The starting design is an 80-residue minibinder that rests its third and fourth helices against a helix and neighbouring strands of its target, guanylate kinase from Chloroflexota. All structures and binding outcomes here are computational estimates, and none has been measured.

Target sequence: MTKHKTILKNYGGFLFVISGPSGVGKDTVVSEIKKLKHPYHYPITITTRKPRIEEIDGTHYFFVNKTKFQELILQDQLLEWANVYGDLYGVPKEPVYKALEKGNQVILKLDVQGALKIKSDFPKSTLIFITAPDSELKSRLIKRMTESNEEISQRLETAKKEKKMIREFDYKINNKNGNLKDTVSQINKIINLVTNTSIK

Starting binder sequence: MSLEDQLRALFEKIRRAGRITPRDKREFRRLMLRYQRERQPNFDEAARRRVLRRTEGFFRFFERQENSEDLQSMFEILLQ

Here is the predicted structure of the unmutated complex.
Amino acid sequence: MTKHKTILKNYGGFLFVISGPSGVGKDTVVSEIKKLKHPYHYPITITTRKPRIEEIDGTHYFFVNKTKFQELILQDQLLEWANVYGDLYGVPKEPVYKALEKGNQVILKLDVQGALKIKSDFPKSTLIFITAPDSELKSRLIKRMTESNEEISQRLETAKKEKKMIREFDYKINNKNGNLKDTVSQINKIINLVTNTSIK
Amino acid sequence: MSLEDQLRALFEKIRRAGRITPRDKREFRRLMLRYQRERQPNFDEAARRRVLRRTEGFFRFFERQENSEDLQSMFEILLQ
């Protein structure tokens, strides 16, 4: 039984973090990578959002109430967490640690601040920054029809600040014109390169 | 004024301000360490590190949440 309450320091696996500014399409990129059926490990996220009719606890998410999530934060059982429109989402430490100890390639999707925290805690991790031109980011945010002009302006400011952090990342991928297949291909090449080079 | 009363007063101050400053964090850590030390007669380095870790978790939660009920609930859990 593994009771890791601190940072795992010795592991045979590889930790990858896919990140980028708001509006870049991280969710879409990760969803497309999953379709290729590579044997990557994608940790099941813990959330306080109520499950949708077709969602299964332990498969799509671990669904918990807010009190339980708050306890996980205080007990340091989460690698990272975020508030997304009033609902909490977090990556549990134990499944990630087990996958890394087994030698798996673990894929996380985090915002820029979460990615930087992971790099600080796991210096051997590989951070992949997905970016796009400012005009494409603005266009994608505007197409989200439920947001006001002020909300869009705030997201653009956040995205610009996030792009300044690109130098903290190990790899940069420009998702030009939304070329999803090219972006996914570059990510898979990076994963293979890092895995094969580090093994010797 | 008890350590718990001081912690509650500081929590209400920062909640009303809507931000937590580095000075507030230093005072919060100091009070939390003293508060938990009084509740745990055998307060070793592991206990000290655990208190600080939980306090940092509270700061991150405070900085990412604006719902008063959620903040109050998190503070009460922290004090346990």

On binder helix 3, Arg53 forms a salt bridge with target Asp76, Arg54 leans on target Leu74, and Phe61 lies against target Gln70, Ile73 and Trp81. Binder Arg64 pairs with target Glu80 and contacts target Trp81, while Gln65, in the following loop, hydrogen-bonds to target Asn83.

On helix 4, Asp70 pairs with target Lys66, Ser73 hydrogen-bonds to target Gln70, and Met74, Ile77 and Leu78 gather around target Leu74. Each variant mutates the current lead, the best binder so far, beginning with this design.

Bearing Phe61→Arg and Ile77→Glu, the binder is predicted to bind the target less strongly. Both mutations put charges where hydrophobic side chains meet the target, at its Ile73, Trp81 and Leu74. Burying charge there is plausibly costly, but the variant cannot be placed reliably, so its contacts are unknown. The starting design stays.

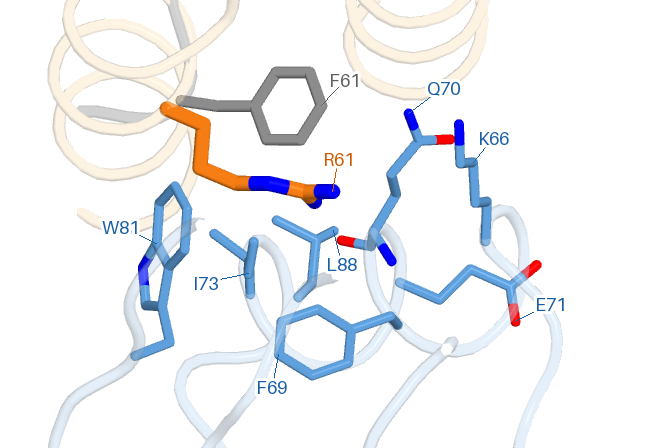
Phe61→Arg, overlaid on the earlier pose, with the old side chain gray, the new one orange, and target residues including Gln70, Ile73 and Trp81 blue. Throughout, dashed lines are the polar contacts of just the one model drawn; the text goes by what most predictions agree on, which may be fewer bonds.

Here is the prediction for Gln65→Arg with Leu78→Met: binding is down. The original residues supply a hydrogen bond to target Asn83 and packing against target Leu74. With no trustworthy model of the new complex, there is no telling which suffers, and neither mutation is kept.

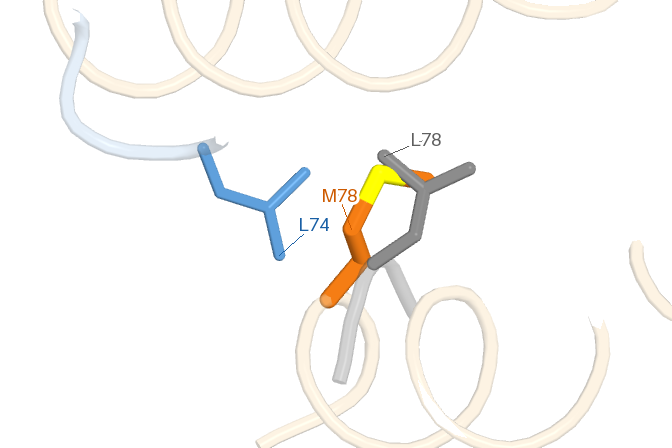
Leu78→Met beside target Leu74.

So, the Phe61→Tyr and Asp70→Ser variant versus the current lead: the variant is predicted to bind tighter. Tyrosine preserves the ring's contacts with target Gln70, Ile73 and Trp81 and adds a hydrogen bond to that glutamine. Serine gives up the packing and salt bridge with target Lys66 but keeps a backbone hydrogen bond to target Gln70. A ring with a polar tip seems suited to this partly polar patch, although either mutation could account for the gain. This variant becomes the current lead.

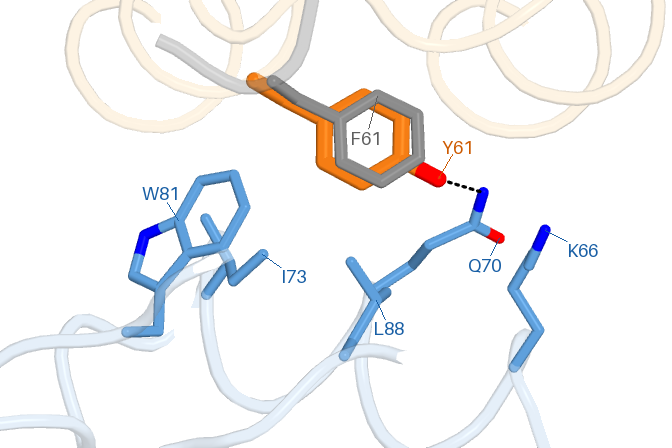
Phe61→Tyr among target Lys66, Gln70, Ile73, Trp81 and Leu88.

Versus the current lead, the Arg64→Val variant is expected to be about as good a binder. Arginine's salt bridge to target Glu80 and hydrogen bond to the target Trp81 backbone disappear. Valine still touches that tryptophan, and meets target Asn83 through packing and a backbone hydrogen bond. Binder Arg60 and Ile77 also settle against target Trp81 and Glu71, respectively. The gains may offset the losses, and the lead keeps Arg64.

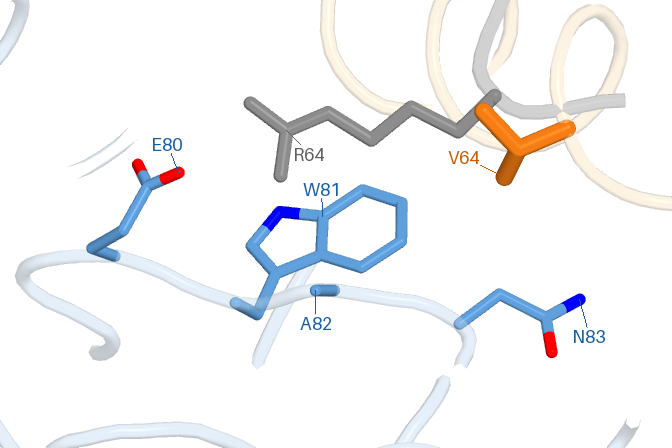
Arg64→Val beside target Glu80, Trp81, Ala82 and Asn83.

Carrying Glu66→Pro and Met74→Thr, the binder is computed to hold the target less strongly. Binder position 66 has no consistent contact either way. Met74 spans target Gln70, Ile73 and Leu74, whereas the shorter threonine hydrogen-bonds to the glutamine and misses the isoleucine. Binder Tyr61 also loses its hold on target Gln70, though binder Phe58 picks up target Leu74. Lost reach may be responsible, or proline may strain the loop. Both mutations are dropped.

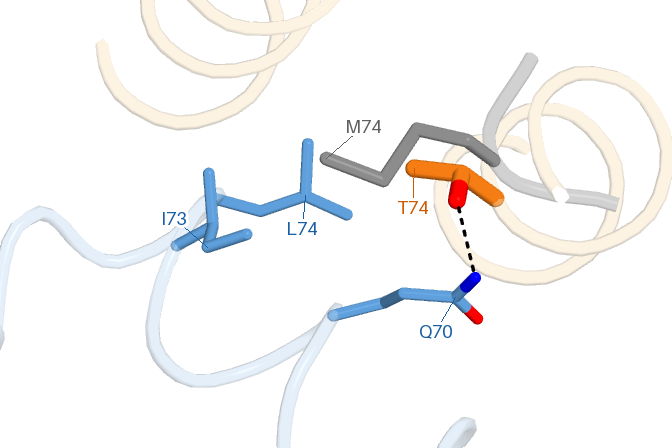
Met74→Thr facing target Gln70, Ile73 and Leu74.

The call for Arg64→Trp with Met74→Gln is that predicted binding is sharply down. No dependable arrangement emerges. Tryptophan cannot reproduce the salt bridge to target Glu80, and glutamine would bring a polar amide to target Ile73 and Leu74. Since valine does without that bridge, ring bulk or the amide seems the likelier problem. The lead is unchanged.

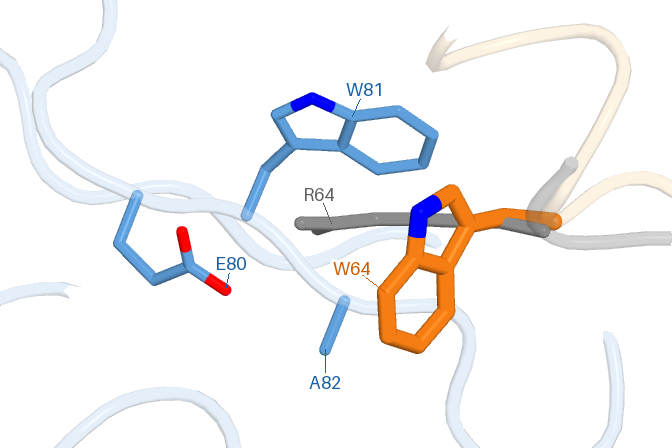
Arg64→Trp, overlaid on the earlier pose, near target Glu80, Trp81 and Ala82.

Now the Tyr61→Phe and Arg64→Met variant versus the current lead: the variant is modelled as binding far more weakly. It removes the groups that bond to target Gln70, Glu80 and the Trp81 backbone, and its position on the target is uncertain. The starting design docks with Phe61, and valine is tolerated at binder position 64, so the trouble may lie in the combination or in methionine itself. Neither mutation goes forward.

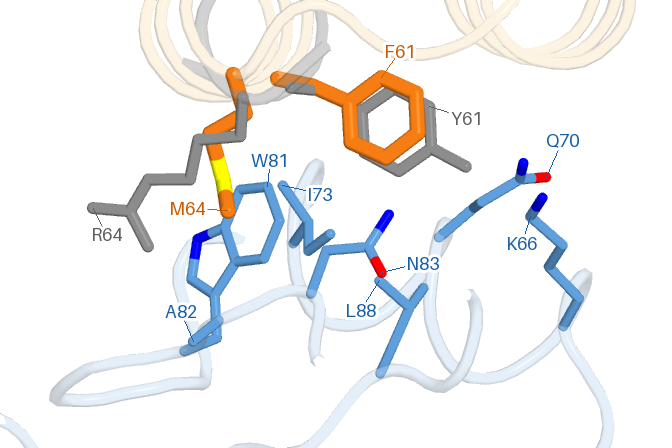
Tyr61→Phe and Arg64→Met with target residues including Gln70, Ile73, Trp81 and Asn83.

Against the current lead, the Arg49→Tyr and Arg64→Tyr variant is predicted to be the weaker binder. At binder position 49, a like-charge approach to target Lys3 gives way to packing against target Thr6. Tyr64 still touches target Trp81 but lacks arginine's polar bonds. Binder Arg60 gains packing and a hydrogen bond at that tryptophan, while binder Arg53 slips off target Asp76. These mixed changes single out no cause, and the lead stands.

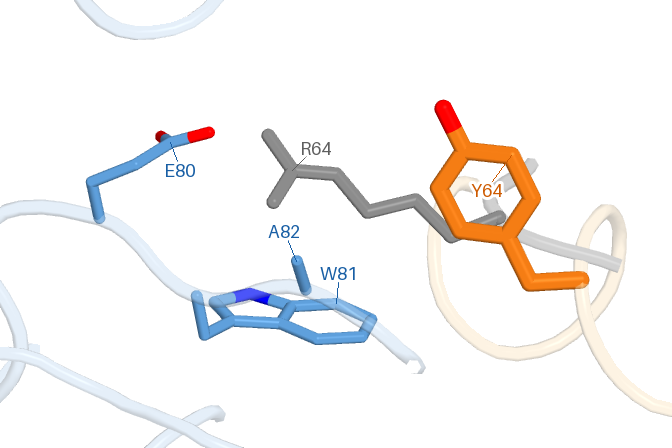
Arg64→Tyr beside target Glu80, Trp81 and Ala82.

With Arg60→Tyr and Ser73→Asp, the binder is expected to bind much less strongly. In the lead, Arg60 only grazes target Trp81, while Ser73 hydrogen-bonds to target Gln70. Aspartate's side chain cannot donate a hydrogen bond as serine's can, and tyrosine adds a bulky ring, but without a reliable structure these remain guesses at the cause. The pair is discarded.

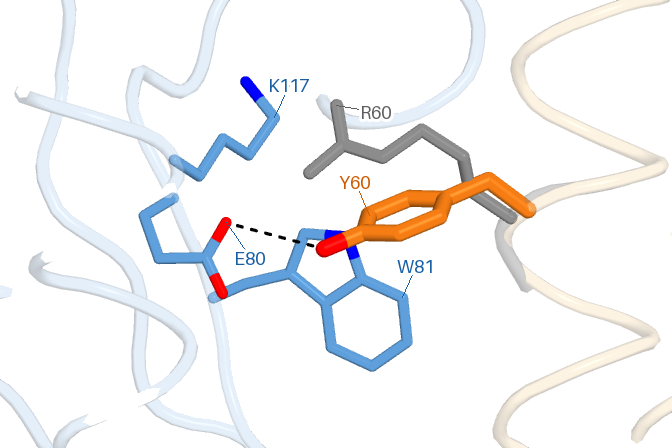
Arg60→Tyr near target Glu80, Trp81 and Lys117.

Here is the call for Arg53→His: computed binding is down. Where arginine lies against target Asp76, histidine contacts target Gln75 and hydrogen-bonds to its backbone. The binder shifts, separating its Arg54 from target Leu74 and its Tyr61 from target Gln70. A new local bond apparently fails to repay losses farther along the helix, so Arg53 stays.

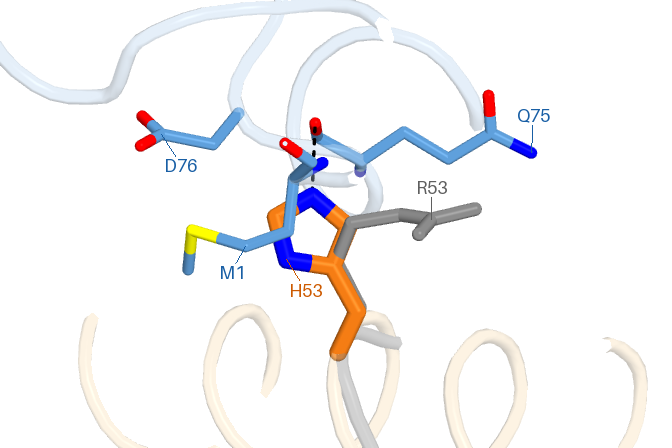
Arg53→His near target Gln75 and Asp76, with the old binder overlaid on the new pose.

So, the Gly57→Ser and Met74→Glu variant versus the current lead: its predicted binding is far weaker. Gly57 only brushes target Ile73 and Leu74, while Met74 sits against both. A carboxylate there would probably shed water without finding a good partner, though no clear binding mode emerges and serine's share is unknown. Neither mutation is retained.

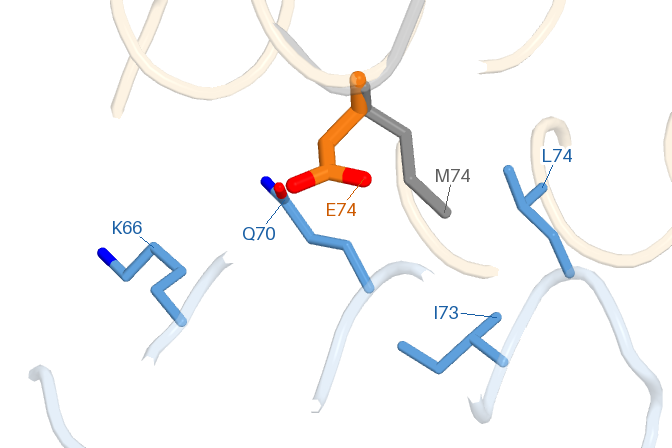
Met74→Glu, overlaid on the earlier pose, by target Lys66, Gln70, Ile73 and Leu74.

Compared with the current lead, the Arg54→Ile and Ser70→Glu variant is expected to be much the weaker binder. The lead's Arg54 rests on target Leu74, and its Ser70 backbone bonds to target Gln70. The replacements could in principle do the same, and the variant has no settled placement, so contacts leave this result unexplained. The lead remains.

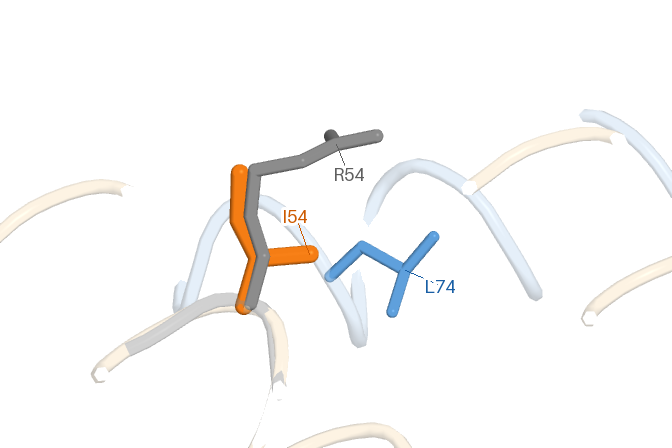
Arg54→Ile, overlaid on the earlier pose, beside target Leu74.

Bearing Arg54→Pro and Glu66→Thr, the binder is predicted to bind far less strongly. Glu66 has no regular target partner, but Arg54 meets target Leu74 from within helix 3. Proline lacks the backbone hydrogen a helix needs and may distort this one, although the modelled complex is too uncertain to show it. Both mutations are left behind.

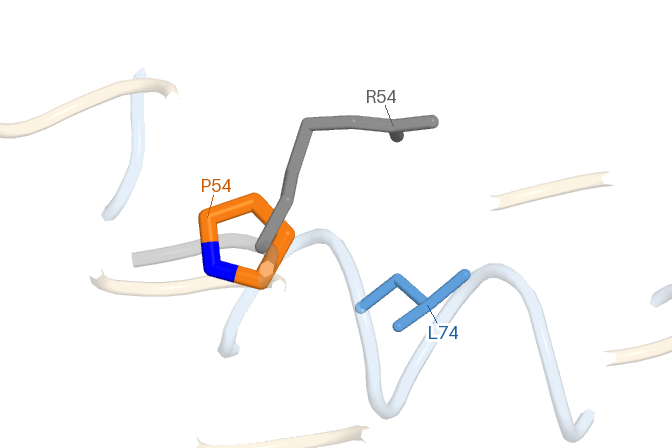
Arg54→Pro beside target Leu74.

The prediction for Arg60→Leu is that binding is roughly flat. Arginine and leucine alike merely skim target Trp81, suggesting that this position supplies little packing. The lead keeps Arg60.

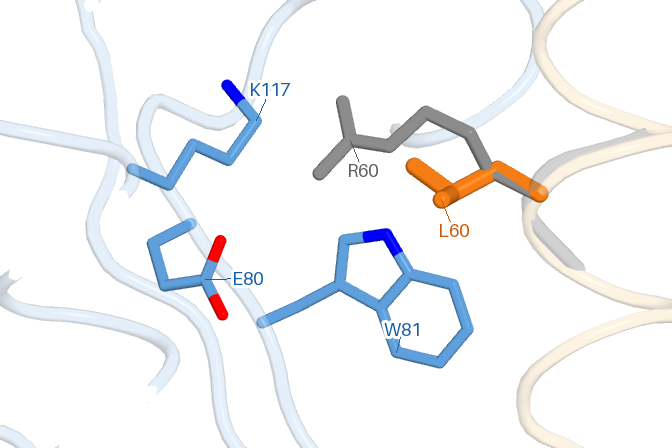
Arg60→Leu near target Glu80, Trp81 and Lys117.

Now the Gly57→Leu variant versus the current lead: the variant is computed to bind far tighter. Glycine, lacking a side chain, hardly reaches target Ile73 and Leu74, whereas leucine nestles against both and against target Asp76. Binder Ile77 gains contact with target Glu71, and binder Arg53 recovers its salt bridge to target Asp76, though it also nears the like charge of target Lys93. Leucine probably fills a hydrophobic gap and may steady the helix too. As the only mutation, it earns the credit and joins the current lead.

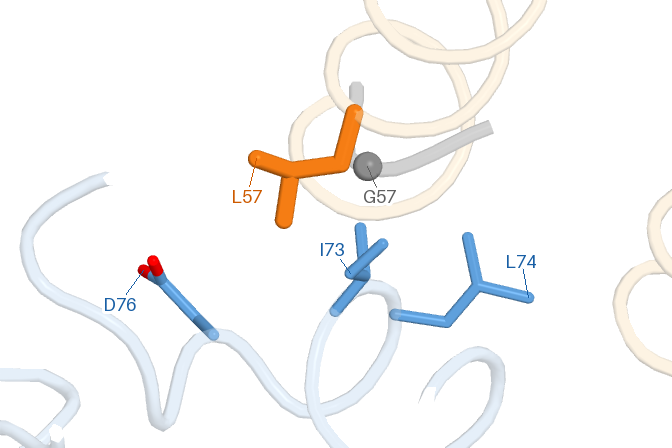
Gly57→Leu facing target Ile73, Leu74 and Asp76.

Versus this new lead, the Met74→Leu variant is predicted to be a much weaker binder. The new side chain keeps contact with target Gln70 and Leu74 but loses target Ile73. Both residues are hydrophobic, so the difference is probably shape: methionine's flexible, unbranched chain reaches where a branched one does not. Binder Met74 stays.

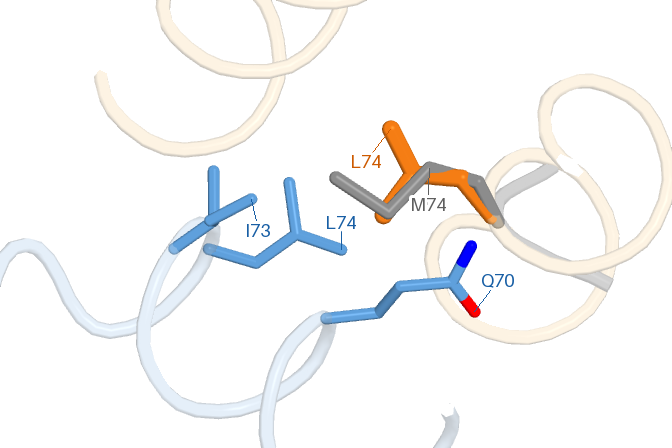
Met74→Leu facing target Gln70, Ile73 and Leu74.

Carrying Ala9→Arg and Met74→Thr, the binder is modelled as binding much less strongly. Position 9, on binder helix 1, makes no lasting target contact before or after. Threonine again bonds to target Gln70 while missing target Ile73, and binder Leu78 loses target Leu74. This fits a need for methionine's reach, without excluding an effect of Arg9. The variant is set aside.

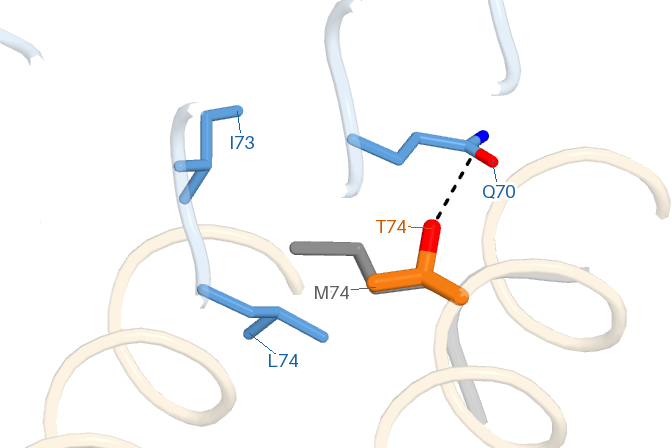
Met74→Thr beside target Gln70, Ile73 and Leu74.

Here is the call for Arg60→Glu with Gln65→Val: predicted binding is up. In the current lead, Arg60 sits near the positive charge of target Lys117. Glutamate removes that likely repulsion and only grazes target Trp81. Valine trades a hydrogen bond with target Asn83 for packing against the tryptophan, while the backbone of binder Arg64 takes up bonding to the asparagine. Charge relief, packing or both may help, and both mutations are kept.

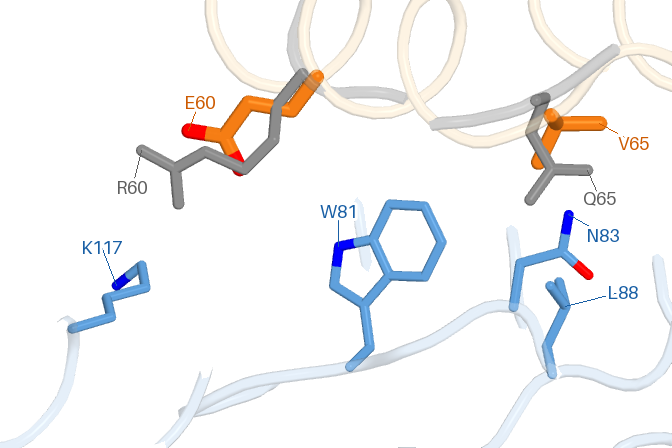
Gln65→Val and Arg60→Glu with target Trp81, Asn83, Leu88 and Lys117.

That variant is the best design overall, with predicted binding far stronger than at the start. It carries Gly57→Leu, Arg60→Glu, Phe61→Tyr, Gln65→Val and Asp70→Ser, and its interface is modelled with confidence.

Final binder sequence: MSLEDQLRALFEKIRRAGRITPRDKREFRRLMLRYQRERQPNFDEAARRRVLRRTELFFEYFERVENSESLQSMFEILLQ

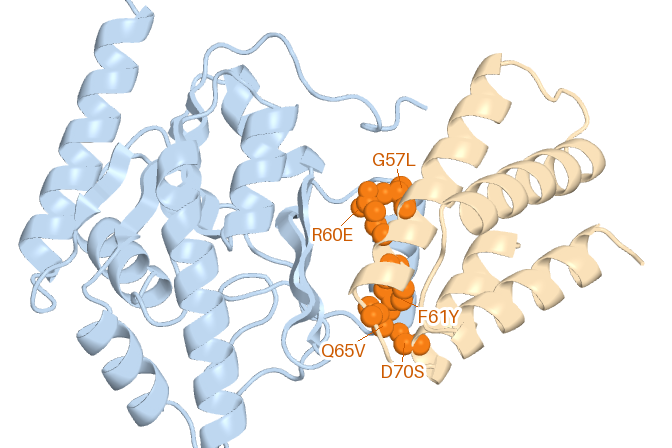
The whole final complex, with the target pale blue, the binder pale orange, and side chains that differ from the start as orange spheres.

For this target, the predictions favor close hydrophobic coverage of its Ile73, Leu74 and Trp81. The clearest evidence is for a space-filling leucine at binder position 57 and a long, flexible methionine at 74. Around them, the best design keeps an aromatic ring at 61, hydrophobic side chains at 77 and 78, and Arg54 against target Leu74.

The favored polar contacts link binder Tyr61, Ser70 and Ser73 to target Gln70, and binder Arg53 to target Asp76. Binder position 64 accepts arginine or valine. Glutamate at 60 and valine at 65 are supported only as a pair, as are tyrosine at 61 and serine at 70.

The predictions argue against shorter or branched side chains at binder position 74 and histidine at 53. More tentatively, since the evidence comes from paired mutations, they discourage charges on the hydrophobic patch, bulky rings at 64 and proline within helix 3.